Researcher: The target is the fungal Protein yippee-like.

Target sequence: MGFTYRAYLDEEAKRCKIYACSKCNSHLSTFDYLISKDFHGVHGKAYLFENVVNIVVSHESEVREMTTGKHLIRYISCSGCDEELGWKYIKAYERDQKYKEGKFILEKCGLEQIVSVARDRILK

Starting minibinder: QHYLNSFKYMKKRFNKAMKRFQKFEKKAKKDKPKLYRQLMKNAKIMKKLLAKPKAKTLGKAFRTYKRILRLMRKLVPMD

Co-folded model of the target and the binder:
Amino acid sequence: MGFTYRAYLDEEAKRCKIYACSKCNSHLSTFDYLISKDFHGVHGKAYLFENVVNIVVSHESEVREMTTGKHLIRYISCSGCDEELGWKYIKAYERDQKYKEGKFILEKCGLEQIVSVARDRILK
Amino acid sequence: QHYLNSFKYMKKRFNKAMKRFQKFEKKAKKDKPKLYRQLMKNAKIMKKLLAKPKAKTLGKAFRTYKRILRLMRKLVPMD
């Protein structure tokens, strides 16, 4: 990806918060996409995001009996280092859980918080 | 040494997963004893590998860690 990036206008610079892969520092999502911190995976606390980037979604779907009912998910890994990160909700079978569909879980232990985003740069 | 950093990373994540599993161990042993025994067998192997990190055992450590994760997914509640 050899593009000029348009940075956020982070007038207070310190407000641009990014979640990155704790192993390789690939950027995965931002605080703006964070929906909830009240989730759990096998390593503990997990975060629900509206959107993520720089990931690979498994081709295989799995039906899981989760604490909130039956879900169809696909596991996700970091595209930069292949570390297991969490999963994508494909289908939620309980009506009150359908808000999860299309959204992503990243486990906290696989994340590092970074304060800045890539700025607009001319790469020659 | 590259392999030592990989062992340190795996150790950290393995310990977090095992700590969470402790909260559900009695239920797992009762409800899914075959999976529980497989997990505990692999956890014993993983502990030995983490105690003596070597470049030549790095591959086995990764495979054992991944197997533990697959077993954990079947035994630990997820949201």

All structures and binding effects here come from computation rather than measurement.

What does Arg73Glu, in the binder's third helix, do?

Modeller: Predicted binding stays about the same, so the starting sequence remains the working design. Arg73 lies against target Tyr75 and forms a salt bridge with Glu84. Glutamate pairs with target Arg64 instead, touches Val42, and adds a hydrogen bond to its contact with Tyr75. This patch seems to offer a partner for either charge.

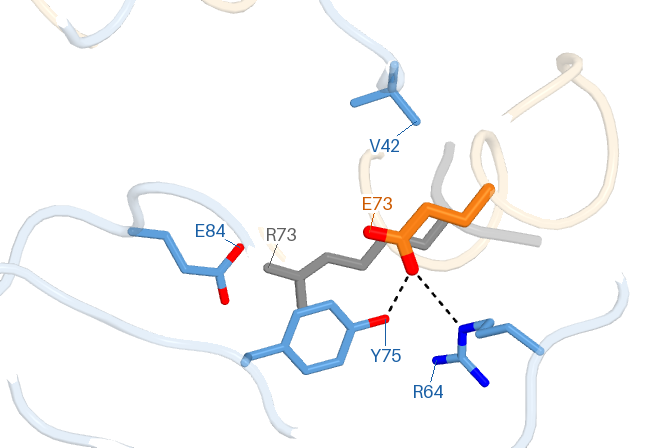
Arg73Glu beside target Val42, Arg64, Tyr75 and Glu84, with the old side chain gray, the new one orange and target residues blue. Here and below, any dashes link polar atoms that lie close in one sampled model; the text counts only contacts that most of the models share.

Researcher: What about Asp79Ala, at the tip of the binder's C-terminal loop?

Modeller: It is predicted to weaken binding and is dropped. Asp79 rests against target Phe39, while its backbone hydrogen-bonds to His40, Tyr89 and Lys100. Alanine could make those bonds in principle, so aspartate may help position the terminus. The variant cannot be placed reliably on the target, which leaves the cause uncertain.

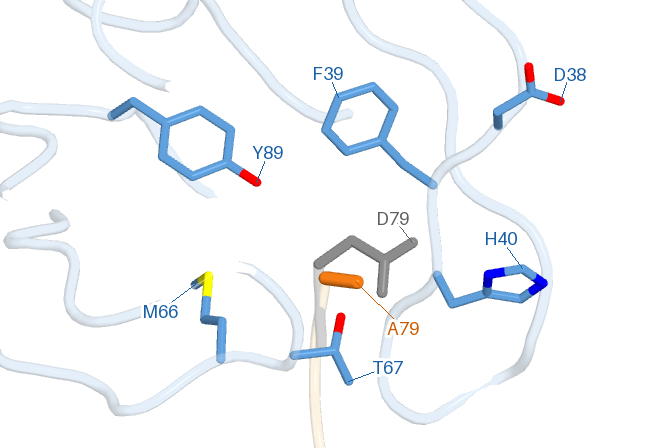
Asp79Ala with target Phe39, His40 and Tyr89.

Researcher: How does Arg13Phe fare in the first helix?

Modeller: The modelled interaction is about as strong as before, and Arg13 stays. Arginine touches target His43, forms a salt bridge with Glu83, and hydrogen-bonds to the backbones of Glu84 and Cys109. Phenylalanine gives up those polar bonds and sits against His43, Cys109 and Gly110, while binder Leu69 loses contact with His43. The new packing may roughly offset the losses.

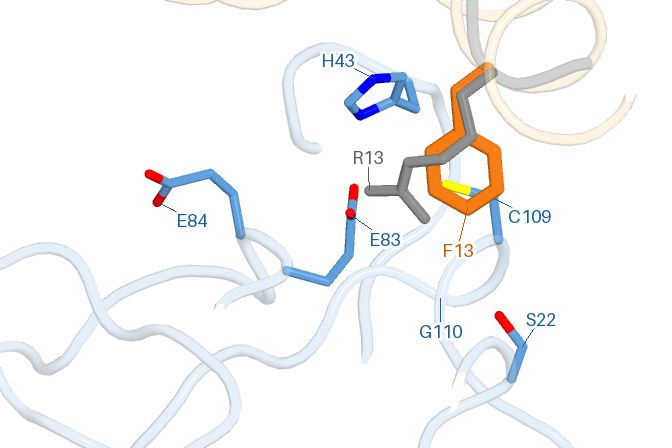
Arg13Phe among target His43, Glu83, Cys109 and Gly110.

Researcher: And Ala17Gly + Met78Pro, in the first helix and terminal loop?

Modeller: The pair is predicted to weaken binding, so neither is kept. Ala17 normally touches target His43. Met78 fits against target Gly41, Met66 and Trp87 and makes a backbone hydrogen bond with Thr67. Glycine can loosen a helix, and proline lacks both methionine's reach and a backbone NH. Either could be responsible, and there is no dependable structure to consult.

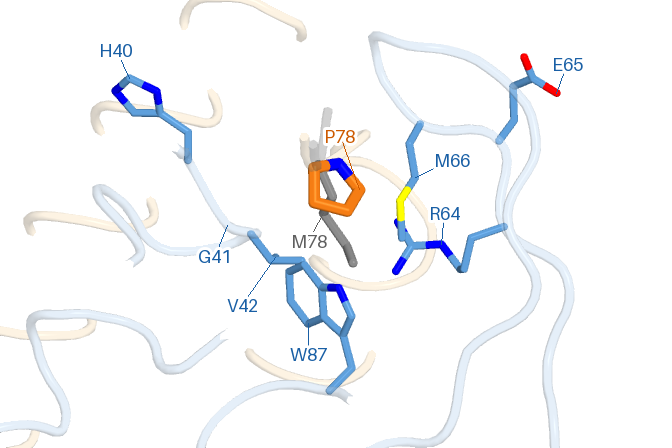
Met78Pro with target Gly41, Met66 and Trp87.

Researcher: What happens with Arg13His?

Modeller: Predicted binding is essentially unchanged, and the working design stands. Histidine touches target Cys109 and keeps the hydrogen bond to its backbone, but gives up arginine's contacts with His43, Glu83 and Glu84. Elsewhere, binder Lys66 gains a hydrogen bond to the backbone of target Asp82. As with phenylalanine, the Glu83 salt bridge appears replaceable.

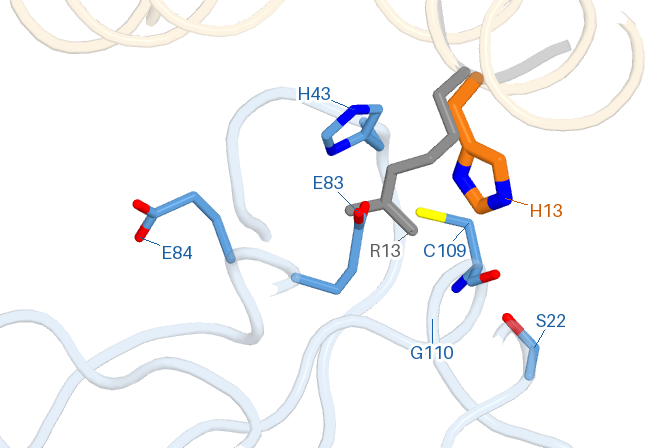
Arg13His near target His43, Glu83, Glu84 and Cys109.

Researcher: What does Asp79Glu do at the terminus?

Modeller: The modelled interaction gets weaker, so aspartate stays. Glutamate keeps the charge but extends it by one carbon, which suggests that negative charge alone is not enough beside target Phe39 and His40. The bound arrangement is too uncertain to show which contacts suffer.

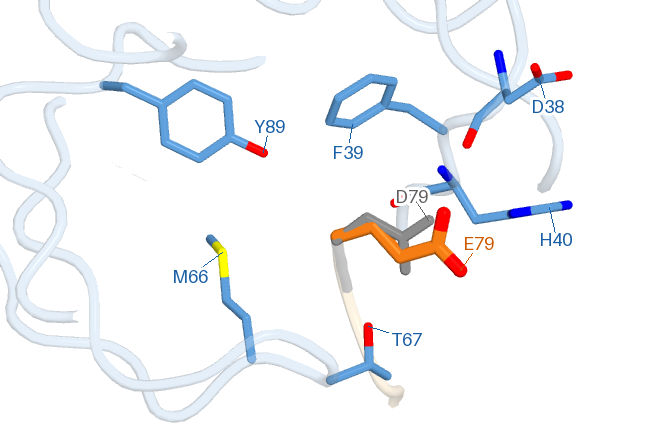
Asp79Glu beside target Phe39, His40 and Tyr89.

Researcher: How about Ala17Glu in the first helix?

Modeller: This mutation is predicted to weaken binding and is set aside. Alanine's methyl group lies against target His43, where a longer, charged side chain may be hard to accommodate. That is an inference from the starting structure, since the variant has no trustworthy placement.

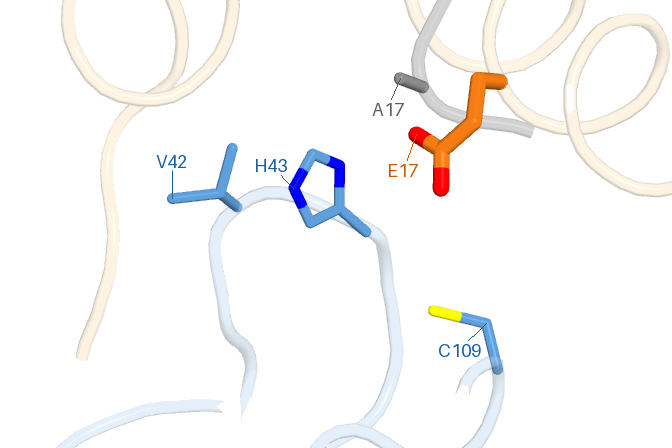
Ala17Glu with target Val42, His43 and Cys109.

Researcher: And Asp79His?

Modeller: Predicted binding weakens, and Asp79 is retained. Histidine replaces a small acid with a bulkier, mostly neutral ring, which might disturb the terminal backbone bonds to target His40, Tyr89 and Lys100. Its own contacts cannot be assigned with confidence.

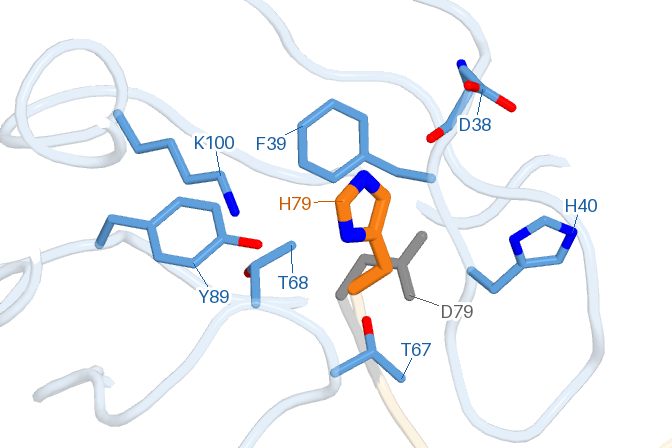
Asp79His among target Phe39, His40, Tyr89 and Lys100.

Researcher: What comes of Arg20Lys, farther along the first helix?

Modeller: It weakens the modelled interaction and is not carried forward. Arg20 lies against target His40 and Val42 and hydrogen-bonds to the backbone of Gly41. Lysine preserves the positive charge, so hydrogen-bond geometry may matter more here, though no reliable structure of the variant confirms that.

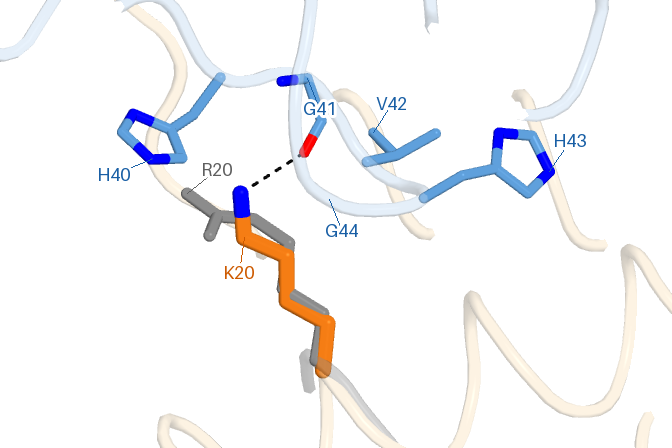
Arg20Lys beside target His40, Gly41 and Val42.

Researcher: How does Arg13Met compare?

Modeller: It is predicted to strengthen binding greatly and enters the working design. Methionine sheds arginine's polar bonds and settles against target His43 and Cys109. Binder Lys16 and Arg20 also gain contact with His43, while binder Leu69 loses it. A flexible, nonpolar chain may fit here better than a charged group or a rigid ring. Phenylalanine reaches similar partners without the benefit, however, so the contacts alone do not explain the size of the gain.

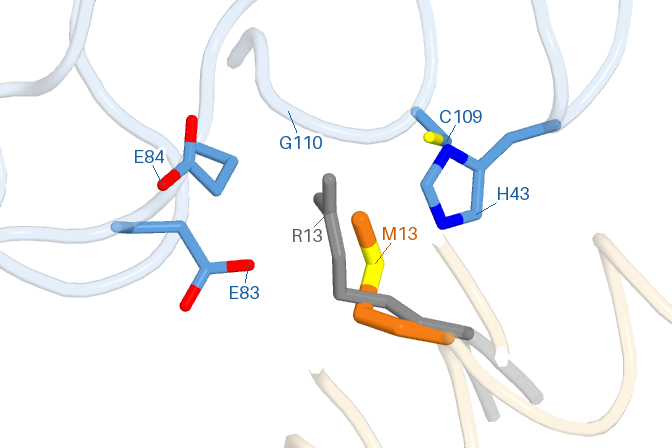
Arg13Met with target His43, Glu83 and Cys109.

Researcher: With Met13 in place, what does Arg20Asn do?

Modeller: The modelled interaction gets much stronger, and Asn20 is kept. Asparagine gives up contact with target His40 but hydrogen-bonds to the backbones of both Gly41 and Val42, where arginine bonds only to Gly41. It nestles against Val42, His43 and Gly44, and binder Val76 now touches Val42 too. A short amide seems to match this loop's backbone better than a long, positive chain, although the lysine trial uses a different background.

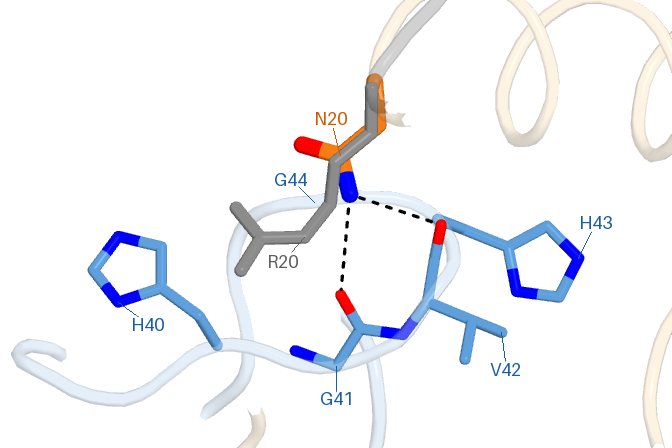
Arg20Asn beside target Gly41, Val42, His43 and Gly44.

Researcher: What about Met10Tyr + Lys16Ala, both in the first helix?

Modeller: Together they are predicted to strengthen binding, and both join the working design. Met10 has no consistent target contact, whereas tyrosine lies against target Glu83 and hydrogen-bonds to it and to Lys23. Its hydroxyl can both donate and accept, which may suit that pair. Ala16 preserves lysine's contact with target Cys109. Binder Lys12 gains hydrogen bonds to target Ser22 and the Cys109 backbone, while binder Tyr9 loses its hold on Ser22. The trial does not separate the two mutations' contributions.

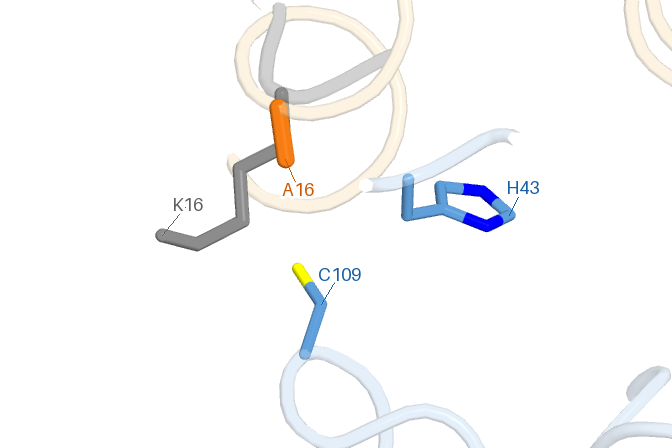
Lys16Ala with target His43 and Cys109.

Researcher: How does Asp79Gln fare on this design?

Modeller: It makes little difference to predicted binding, so Asp79 stays. Aspartate by now forms a salt bridge with target Lys100 and hydrogen bonds with Thr68 and Tyr89. Glutamine loses these, rests against Phe39 and Thr68, and keeps the backbone bond to His40. The contacts do not explain why the losses cost so little. Alanine, glutamate and histidine are tested in the starting design, so the tolerance could reflect either glutamine itself or the changed interface.

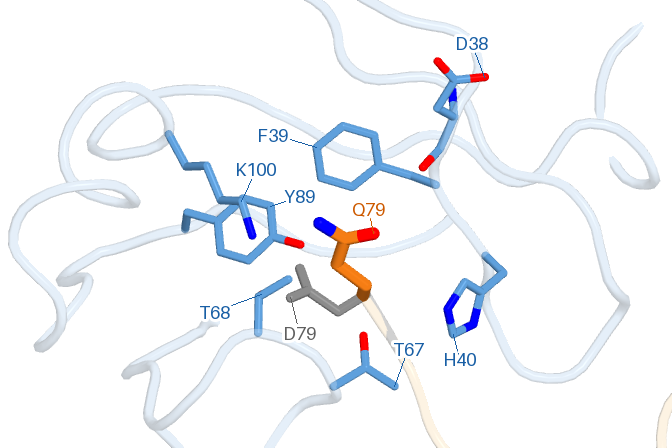
Asp79Gln among target Phe39, His40, Thr68, Tyr89 and Lys100.

Researcher: And Arg73Gly in the third helix?

Modeller: Binding is predicted to weaken sharply, and Arg73 is retained. Glycine keeps the backbone hydrogen bond to target Arg64 but loses the Tyr75 contact and the Glu84 salt bridge. Binder Arg70 takes up both partners, apparently without compensating, and binder Lys12 loses its bonds to target Ser22 and Cys109. Since glutamate is tolerated in the starting design, the likely need is for a side chain that reaches Tyr75 and supports the helix, more than for a particular charge.

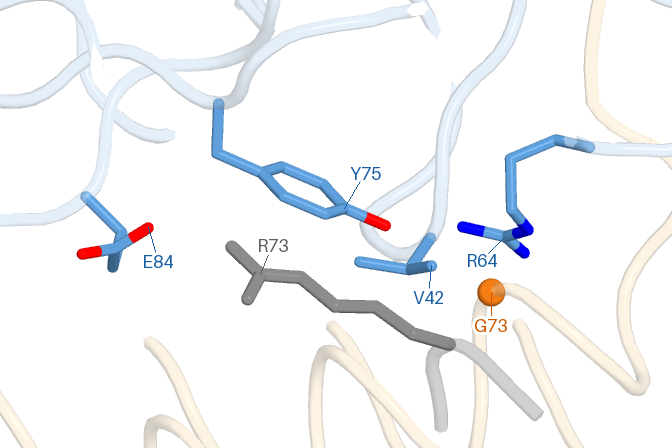
Arg73Gly beside target Arg64, Tyr75 and Glu84.

Researcher: What does Ser6Asp + Met78Leu do, in the first helix and terminal loop?

Modeller: The modelled interaction holds about level, and neither mutation is adopted. Binder residue 6 only grazes target Lys23 in either form. Leucine reproduces methionine's contacts with target Gly41, Val42, Arg64, Met66 and Trp87, along with the backbone bond to Thr67, although binder Asn20 and Val76 no longer press against Val42. Another sizeable hydrophobic side chain seems able to fill this site.

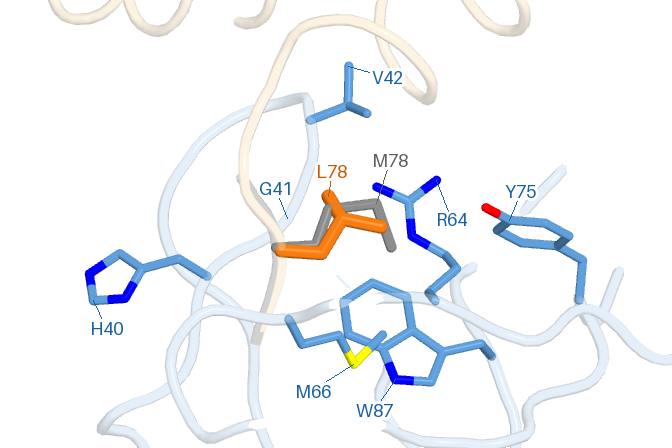
Met78Leu among target Gly41, Val42, Arg64, Met66 and Trp87.

Researcher: What about Tyr9Phe in the first helix?

Modeller: No clear change in binding is predicted, and Tyr9 stays. Both rings lie against target Lys23 and Glu83, which suggests that the hydroxyl adds little in this design.

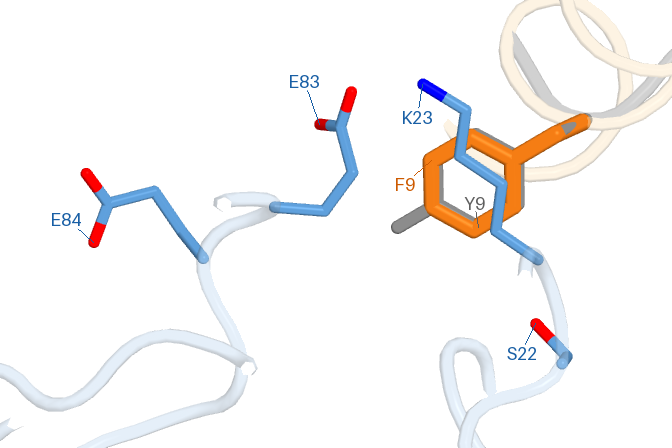
Tyr9Phe with target Ser22, Lys23 and Glu83.

Researcher: Which design ranks highest overall?

Modeller: The one carrying Met10Tyr + Arg13Met + Lys16Ala + Arg20Asn. It is predicted to bind far more strongly than the start, and its interface is modelled with confidence.

Final sequence: QHYLNSFKYYKKMFNAAMKNFQKFEKKAKKDKPKLYRQLMKNAKIMKKLLAKPKAKTLGKAFRTYKRILRLMRKLVPMD

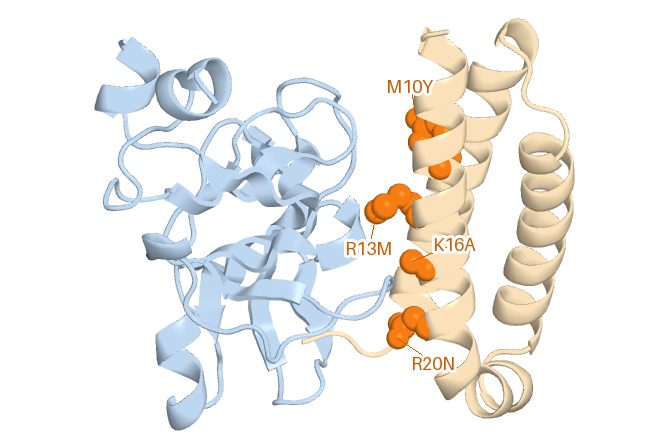
The whole final complex, with the target pale blue, the binder pale orange and side chains that differ from the start as orange spheres.

Researcher: What does this target want from a binder?

Modeller: The predictions favor a close fit around the target's Gly41 to Gly44 loop and Cys109. On the binder's first helix, that means flexible, nonpolar methionine at 13, small alanine at 17, and asparagine at 20 to hydrogen-bond with the loop's backbone. Tyr10 and Ala16 are favored as a pair, and either tyrosine or phenylalanine serves at 9.

Toward the binder's other end, they favor a side chain at 73 that reaches target Tyr75 and finds a charged partner, and methionine or leucine at 78 against target Met66 and Trp87. Aspartate suits 79, where the backbone pairs with target His40, and glutamine is tolerated there in the final design.

They argue against glycine at 73, glutamate at 17, lysine at 20, the Ala17Gly + Met78Pro combination, and alanine, glutamate or histidine at 79, at least in the backgrounds tried. Preserving a charge does not ensure that predicted binding is preserved, and side-chain shape and hydrogen-bond geometry appear to be the better guides.